# Designing a minibinder against a class B acid phosphatase

The surface that the binder covers on this gammaproteobacterial class B acid phosphatase has three parts: two β-strands with backbone available for pairing, hydrophobic side chains from those strands and the neighbouring helices, and a rim of polar, charged loops. All structures and binding effects described here are computed, and none is measured.

Target sequence: MLGKITRQLIDMHVRRGDAIFFVTGRSPTKTETVSKTLADNFHIPATNMNPVIFAGDKPGQNTKSQWLQDKNIRIFYGDSDNDITAARDVGARGIRILRASNSTYKPLPQAGAFGEEVIVNSEY

Starting binder, 82 residues: SDKDRLDKVINILDKYGLDDAKDAFKKIRDNGVSKLSKSQREVLEDIPDSKLPDKALAKVLILIIELGIFSIDILVANKSNQ

Predicted structure:
């Protein structure tokens, strides 16, 4: 489990005064409770925290890019190719978080495939 | 500890009758997340929210996120972006 790198990224952005959003592809559920749990778990002050965004149901649908523009997102940390391309489509920085090489969820994304920044040692 | 959190989530899932998710978390506890099958990963990515109270669901979801079972993305905007 690699929550340490995620906590370090979040701590840095809180110190900068940045607005932080969590996005998941999971179906919408109990937004207020999930948002509070994330804020408490990652120690995010209310002034930096935003409601969790449920990007929509699967299968295969990624609707993350449609709200990136509305929120004026500057940086998108994600592990999938679609995360990186969605950021690039709206002019945000897509930064790759790594997936562990022994993950049973294949195929593994090829980090750096789009020339994007990669957070080394971020495997989860 | 991570083992204690896994045991708590396993107990929650057992209490609410989510046996497939419970078995997937037992696999993680006993063998590691890398040993989940594709179908077990899919079970954990889509746990039925109607069967869990809010606080129980939050505990299950945050652990799934921290274990890297499904991606949660972190997006950053300027502070005034409300």
């Amino acid at each position: 489990m690699l929550g340490k790198i995620t906590r370090q990224l979040i701590d840095m952005h809180v110190r900068r005064g940045d607005a932080i959003f969590f996005v998941t592809g999971r179906s919408p559920t109990k937004t207020e409770t999930v948002s509070k749990t994330l804020a408490d778990n990652f120690h995010i002050p209310a002034t930096n925290m935003n409601p969790v965004i449920f990007a929509g149901d699967k299968p295969g649908q990624n609707t993350k890019s449609q709200w990136l523009q509305d929120k004026n997102i500057r940086i998108f940390y994600g592990d999938s190719d679609n995360d990186i391309t969605a950021a690039r489509d709206v002019g945000a920085r897509g930064i790759r978080i790594l997936r562990a090489s022994n993950s049973t969820y294949k195929p593994l994304p090829q980090a750096g495939a789009f020339g994007e920044e990669v957070i080394v040692n971020s495997e989860y | 500890s991570d083992k204690d959190r896994l045991d708590k989530v396993i107990n929650i899932l057992d209490k609410y009758g989510l046996d497939d998710a419970k078995d997937a978390f037992k696999k993680i506890r006993d063998n590691g997340v890398s040993k989940l099958s594709k179908s077990q990963r899919e079970v954990l990515e889509d746990i039925p929210d109607s069967k869990l109270p809010d606080k129980a669901l939050a505990k299950v979801l945050i652990l799934i996120i921290e274990l890297g079972i499904f991606s949660i993305d972190i997006l950053v905007a300027n502070k005034s972006n409300q």

The binder's strand, D73 to A77, runs between target segments A19–V23 and R74–Y77 and hydrogen-bonds to both. Its fourth helix lies against target T33, T37 and N41, and the preceding loop meets target R26, T29 and K30. Mutations always refer to the binder, and each mutant is made from and compared with the running best.

1. D2T leaves predicted binding essentially unchanged. The aspartate, in the first helix, only grazes target M1, and threonine finds no lasting partner. This position appears to contribute little, and the starting design remains the running best.

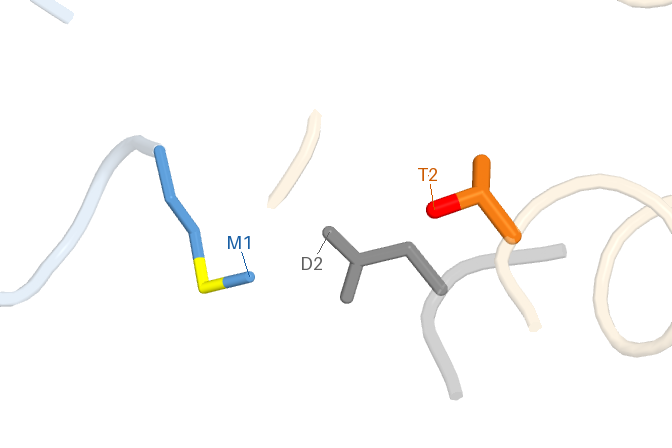
D2T near target M1, with the old side chain in gray, the new one in orange and target residues in blue. Each close-up shows one of several predicted models, with close polar atoms joined by dashes; the text goes by what most predictions agree on, which may be fewer bonds.

2. V33F+F70W is a better predicted binder and becomes the running best. Both positions lie in loops. V33 only brushes target T104, whereas phenylalanine rests against target Y105. At 70, phenylalanine touches target T24, while the larger tryptophan reaches target R26 and V34. Either ring could help by burying more surface, and this mutant cannot separate them.

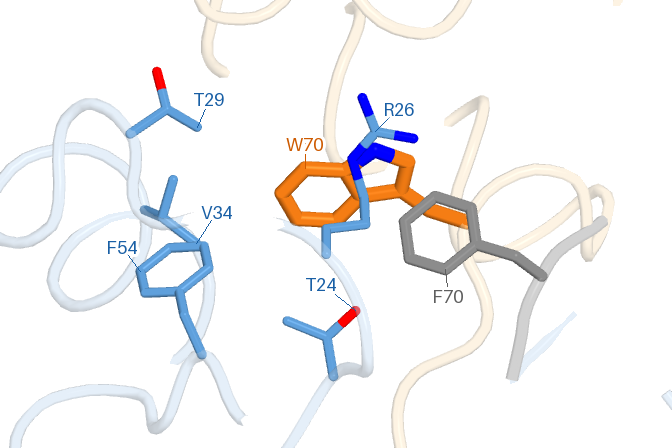
F70W with target T24, R26, T29, V34 and F54.

3. A58R+S71E+D73K is predicted to be advantageous, and all three mutations are carried forward. In the fourth helix, R58 trades alanine's contact with target T37 for a salt bridge to target D40. Loop residue 71 gives up a backbone hydrogen bond to target T24 and meets target Y124. On the strand, D73 pairs with target K64 but sits near the like charges of target D79 and D83; lysine bridges to D83 instead. Binder D46 also gains hydrogen bonds to target S27, and binder D49 a salt bridge to target R26. Better charge matching plausibly explains the combined gain.

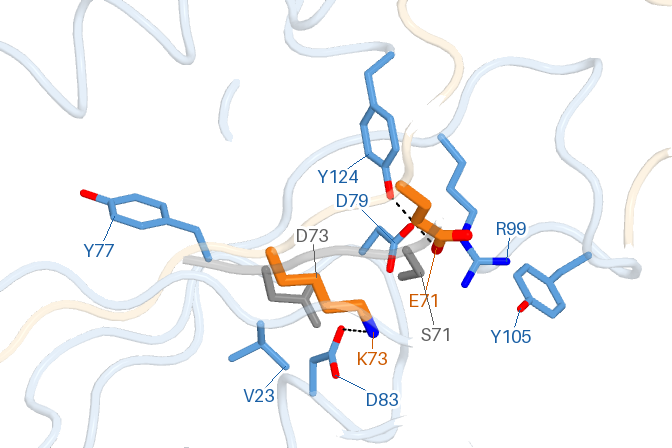
D73K+S71E with target V23, D79, D83, Y105 and Y124.

4. With L52F+D54P, predicted binding is reduced. Target K30 loses both a hydrogen bond from the backbone of loop residue 52 and a salt bridge from D54, in the fourth helix. Neither replacement holds a contact, and proline has no charge to offer the lysine. The binder's D46 and D49 links to target S27 and R26 also disappear.

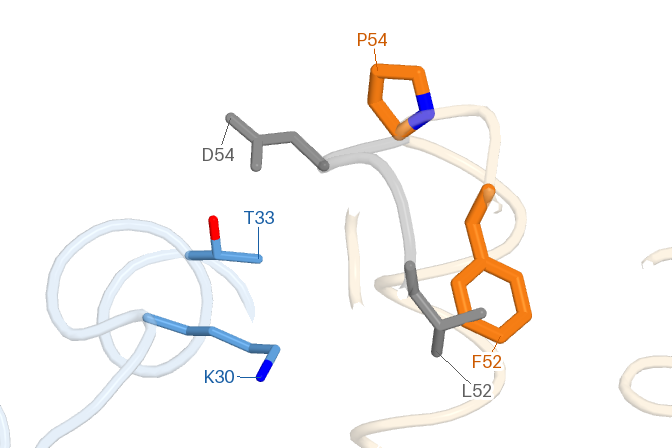
L52F+D54P beside target K30 and T33.

5. W70I+K73V+V76L is predicted to be severely damaging. No reliable complex emerges, so the new contacts cannot be described. The mutant removes the loop tryptophan and the strand lysine that pairs with target D83, and it enlarges the strand valine beside target H13 and D18. Any of these could be responsible.

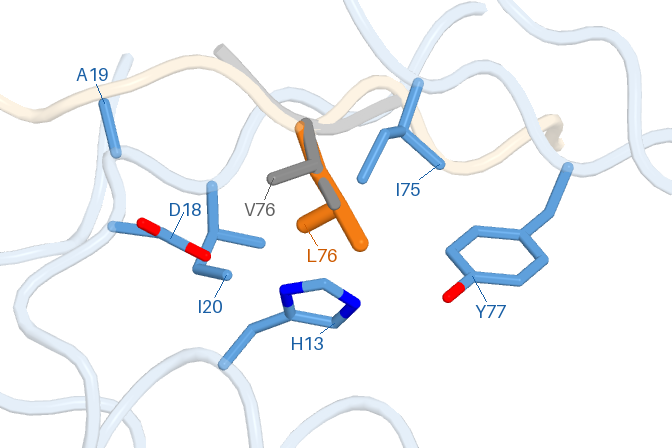
V76L with target H13, D18, I20 and Y77.

6. I74Y is a far poorer predicted binder. The isoleucine on the strand nestles among target I10, F22 and Y77. Tyrosine keeps those neighbours and the backbone pairing, and also reaches target T6, while the binder's D46 and D49 links are lost. A long ring with a polar tip probably fits this hydrophobic site badly, despite touching more of it.

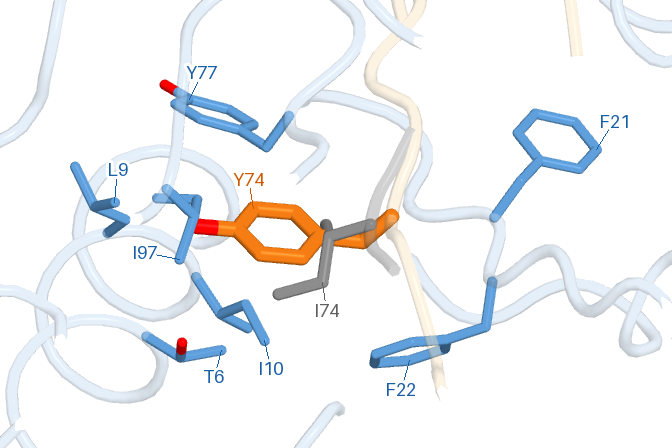
I74Y among target T6, I10, F22 and Y77.

7. Predicted binding is reduced for R41D+E71P+K79E. Position 41, in the third helix, is marginal with either side chain. Proline at loop position 71 gives up the contact with target Y124. Just beyond the strand, E79 loosens the contact with target G17 and brings a negative charge toward target D18. The losses cannot be assigned to one mutation.

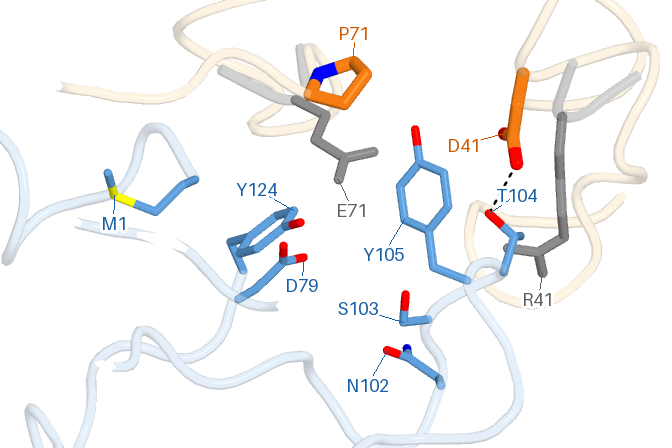
R41D+E71P near target S103, T104, Y105 and Y124.

8. K79P alone gives a poorer predicted binder. Proline still touches target G17 and adds target D18, so local contacts offer little explanation, although the binder's D46 and D49 links vanish again. Losing the positive charge near target D18 may matter, which would also fit K79E.

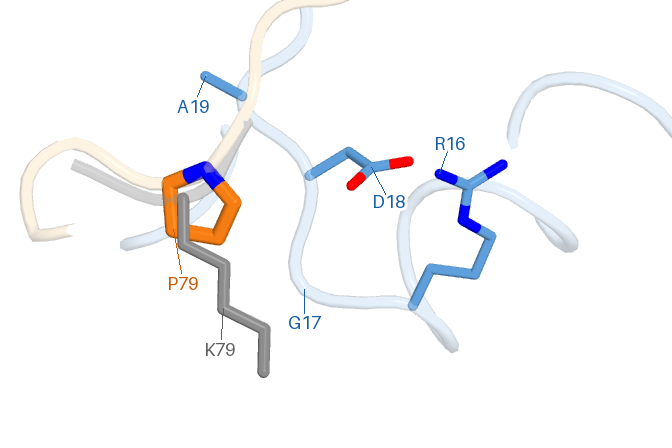
K79P beside target G17, D18 and A19.

9. S50N+L75S+A77R is predicted to be tolerated, with no clear gain, so the running best stays. Loop position 50 remains peripheral. On the strand, serine sheds leucine's contacts with target V23, W67 and L68 but adds a hydrogen bond to the backbone of target F21. R77 extends to target F21 and N72 and bonds to the backbone of target K71, so gains may offset losses. The binder's D46 and D49 links disappear here too, which suggests that their loss alone does not decide an outcome.

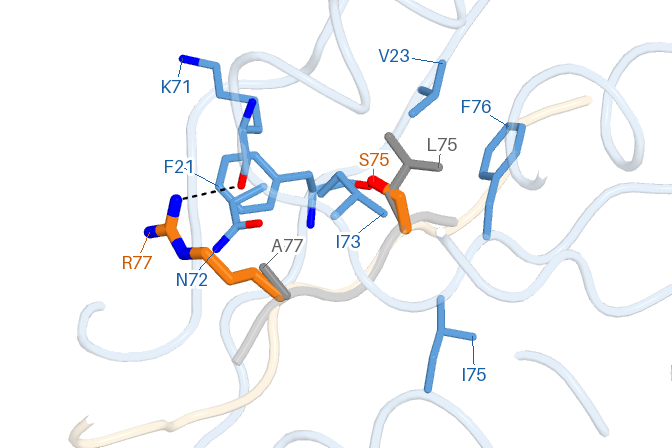
L75S+A77R with target F21, V23, K71, N72 and F76.

10. D49Y is predicted to be damaging. This loop aspartate forms a salt bridge with target R26, whereas tyrosine leans on target T29. Binder W70 also loses target L38. New contacts between binder F33 and target T104 and Y105 do not compensate, suggesting that an acid suits this position beside the arginine.

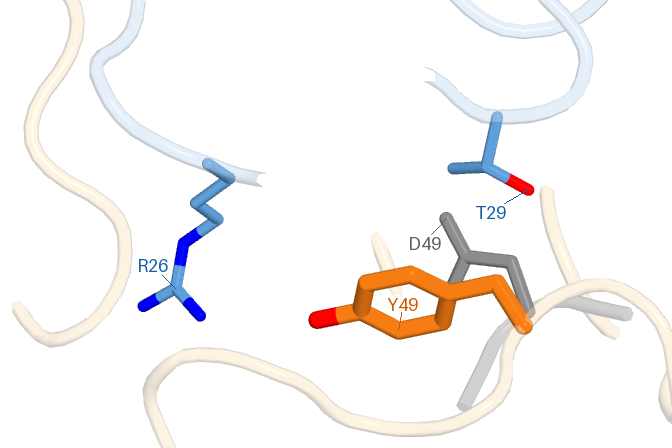
D49Y with target R26 and T29.

11. F33Y reduces predicted binding. In the running best this loop phenylalanine no longer has a persistent partner, while tyrosine touches target T104. Contacts shift along the binder's loop at 46–49, away from target R26 and S27 and toward T29 and K30. Why one added hydroxyl is unfavorable is not clear from these changes.

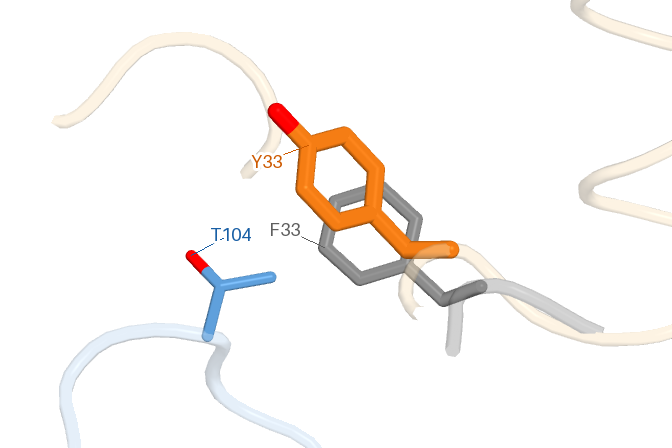
F33Y near target T104, with the old binder laid onto the new pose.

12. E45Y+L61T+A77K makes a much poorer predicted binder. In the third helix, Y45 turns a glancing contact with target R26 into fuller contact with target G25–S27. K77 keeps its strand pairing but moves from target I73 to N72. In the fourth helix, T61 retains target T37 but loses V34, and binder W70 loses target L38. A smaller, polar residue at 61 may loosen this hydrophobic cluster, though it is not tested alone.

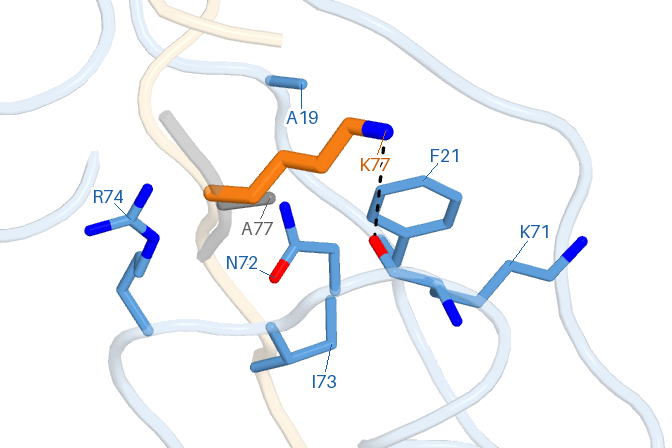
A77K with target A19, N72 and I73.

13. For E66N+K73E, predicted binding is reduced. Position 66, in the fourth helix, has little contact before or after. On the strand, glutamate forms a salt bridge with target K64 but replaces attraction to target D83 with repulsion. This resembles the starting aspartate and is consistent with a preference for lysine, although E66N may share the cost.

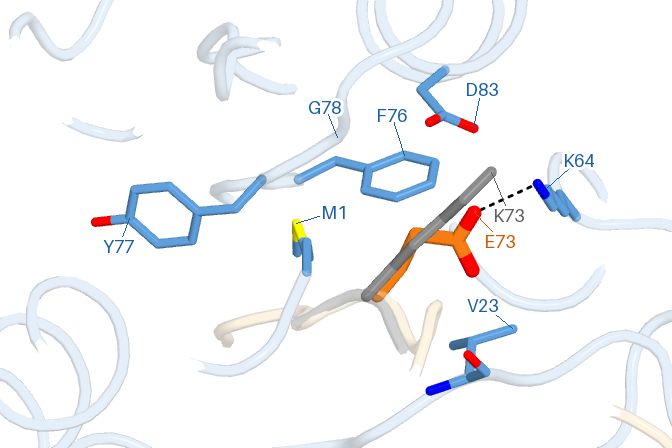
K73E with target V23, K64, F76 and D83.

14. P53L+E66N is also a poorer predicted binder. Loop residue P53 only skims target K30, leucine makes no lasting contact, and N66 just reaches target L2. Such faint contacts explain little. Proline may help shape the turn into the fourth helix, but E66N, shared with the previous mutant, could equally be the cause.

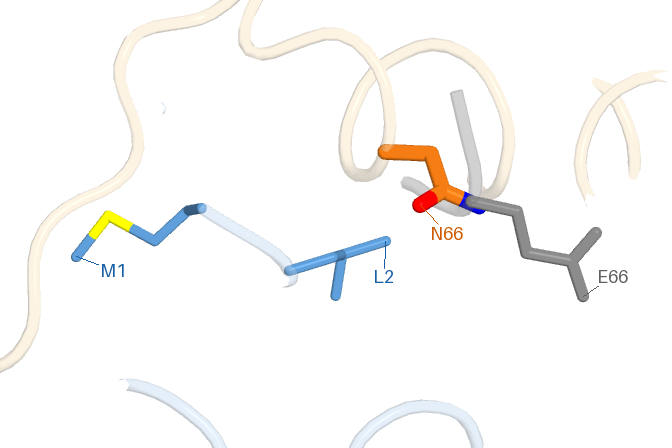
E66N near target M1 and L2.

15. D46E+V76F sharply reduces predicted binding. Lengthening the loop acid by one methylene removes its hydrogen bonds to target S27. On the strand, phenylalanine keeps the backbone pairing and target H13, leaves D18, and reaches target I10, I20 and Y77. Binder L52 and D54 both release target K30. Crowding at 76 would fit the V76L mutant as well, but neither mutant isolates this position.

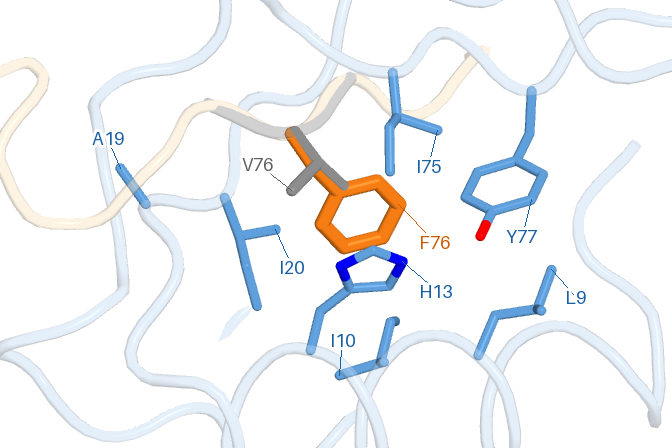
V76F among target I10, H13, I20 and Y77.

16. W70F, a return to the original loop residue, is predicted to be damaging. Tryptophan spans target R26, V34 and L38, while phenylalanine holds none of them, and neighbouring binder E71 loses target Y124. This single reversion supports a benefit from tryptophan itself, probably because the larger ring fills the space.

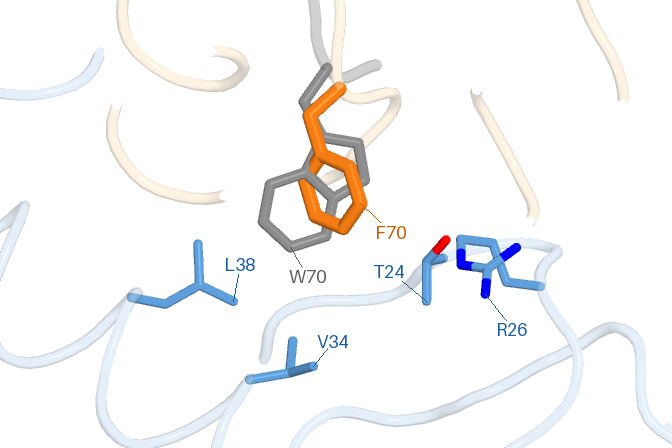
W70F with target T24, R26, V34 and L38.

17. L57E yields a poorer predicted binder. Leucine, in the fourth helix, lies against target K30; glutamate keeps that contact and adds a salt bridge, while the binder's D46 and D49 links are lost. Binder D54 already pairs with this lysine, so a second acid may add too little to repay the loss of a hydrophobic side chain.

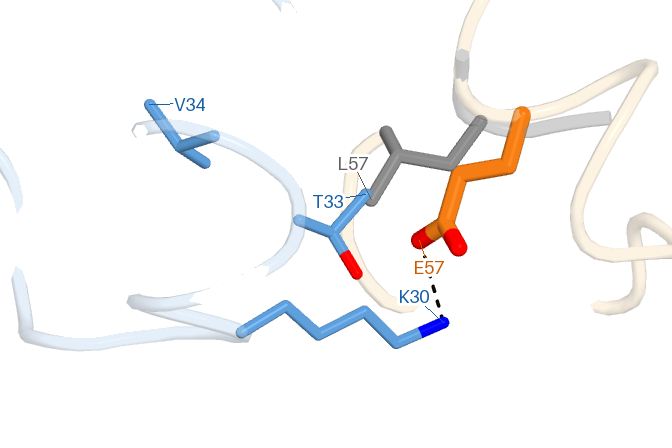
L57E with target K30, T33 and V34.

18. With L75M, predicted binding is improved, and the mutant becomes the running best. Methionine preserves the strand's backbone bond to target F21 and the contacts with target V23, L68, I73 and F76, but gives up side-chain contact with F21 and W67. Elsewhere, binder F33 gains target T104 and binder D54 gains target T33. The flexible, unbranched chain may settle more comfortably here, though the contacts do not establish that.

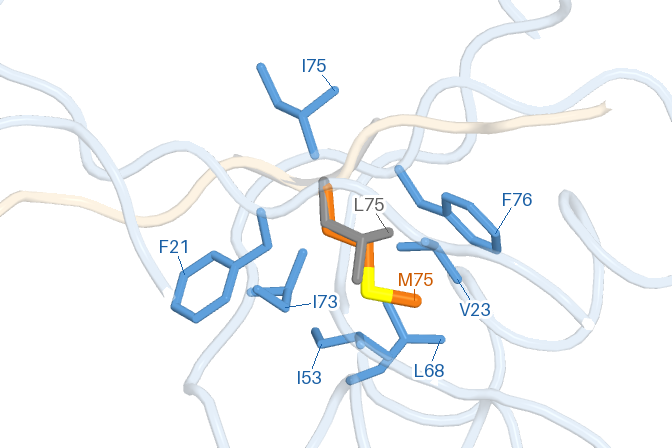
L75M among target F21, V23, L68, I73 and F76.

The best design overall carries V33F+A58R+F70W+S71E+D73K+L75M. It is a far better predicted binder than the start, and its interface is modelled with confidence.

Final binder: SDKDRLDKVINILDKYGLDDAKDAFKKIRDNGFSKLSKSQREVLEDIPDSKLPDKALRKVLILIIELGIWEIKIMVANKSNQ

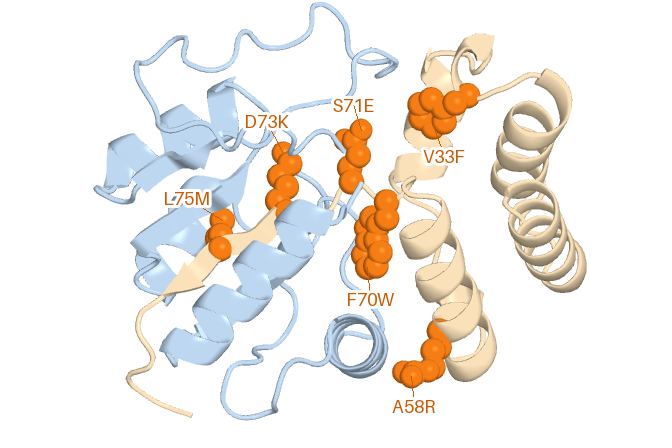
The final complex, with the target in pale blue, the binder in pale orange and side chains that differ from the start as orange spheres.

The predictions favor a binder strand at 73–77 that pairs with target backbone on both sides. Along it, they favor lysine at 73 facing target D79 and D83, isoleucine at 74 against target I10, F22 and Y77, and methionine at 75 against target V23, L68 and F76. Compact valine at 76 also appears preferable, on evidence from combined mutations.

Beside the strand, the models favor tryptophan at 70 and, less certainly, leucine at 61, both covering target V34. Around the rim they favor matched polar partners: binder D46 with target S27, D49 with target R26, D54 with target K30, and R58 with target D40, although only D49 is tested alone. Single mutations also support keeping binder F33, L57 and K79.

The predictions argue against tyrosine at 74, a smaller ring at 70 and proline at 79, and more tentatively against bulk at 76 or an acid at 73. An extra contact or salt bridge does not by itself improve predicted binding; the side chain must also suit the size and polarity of its site.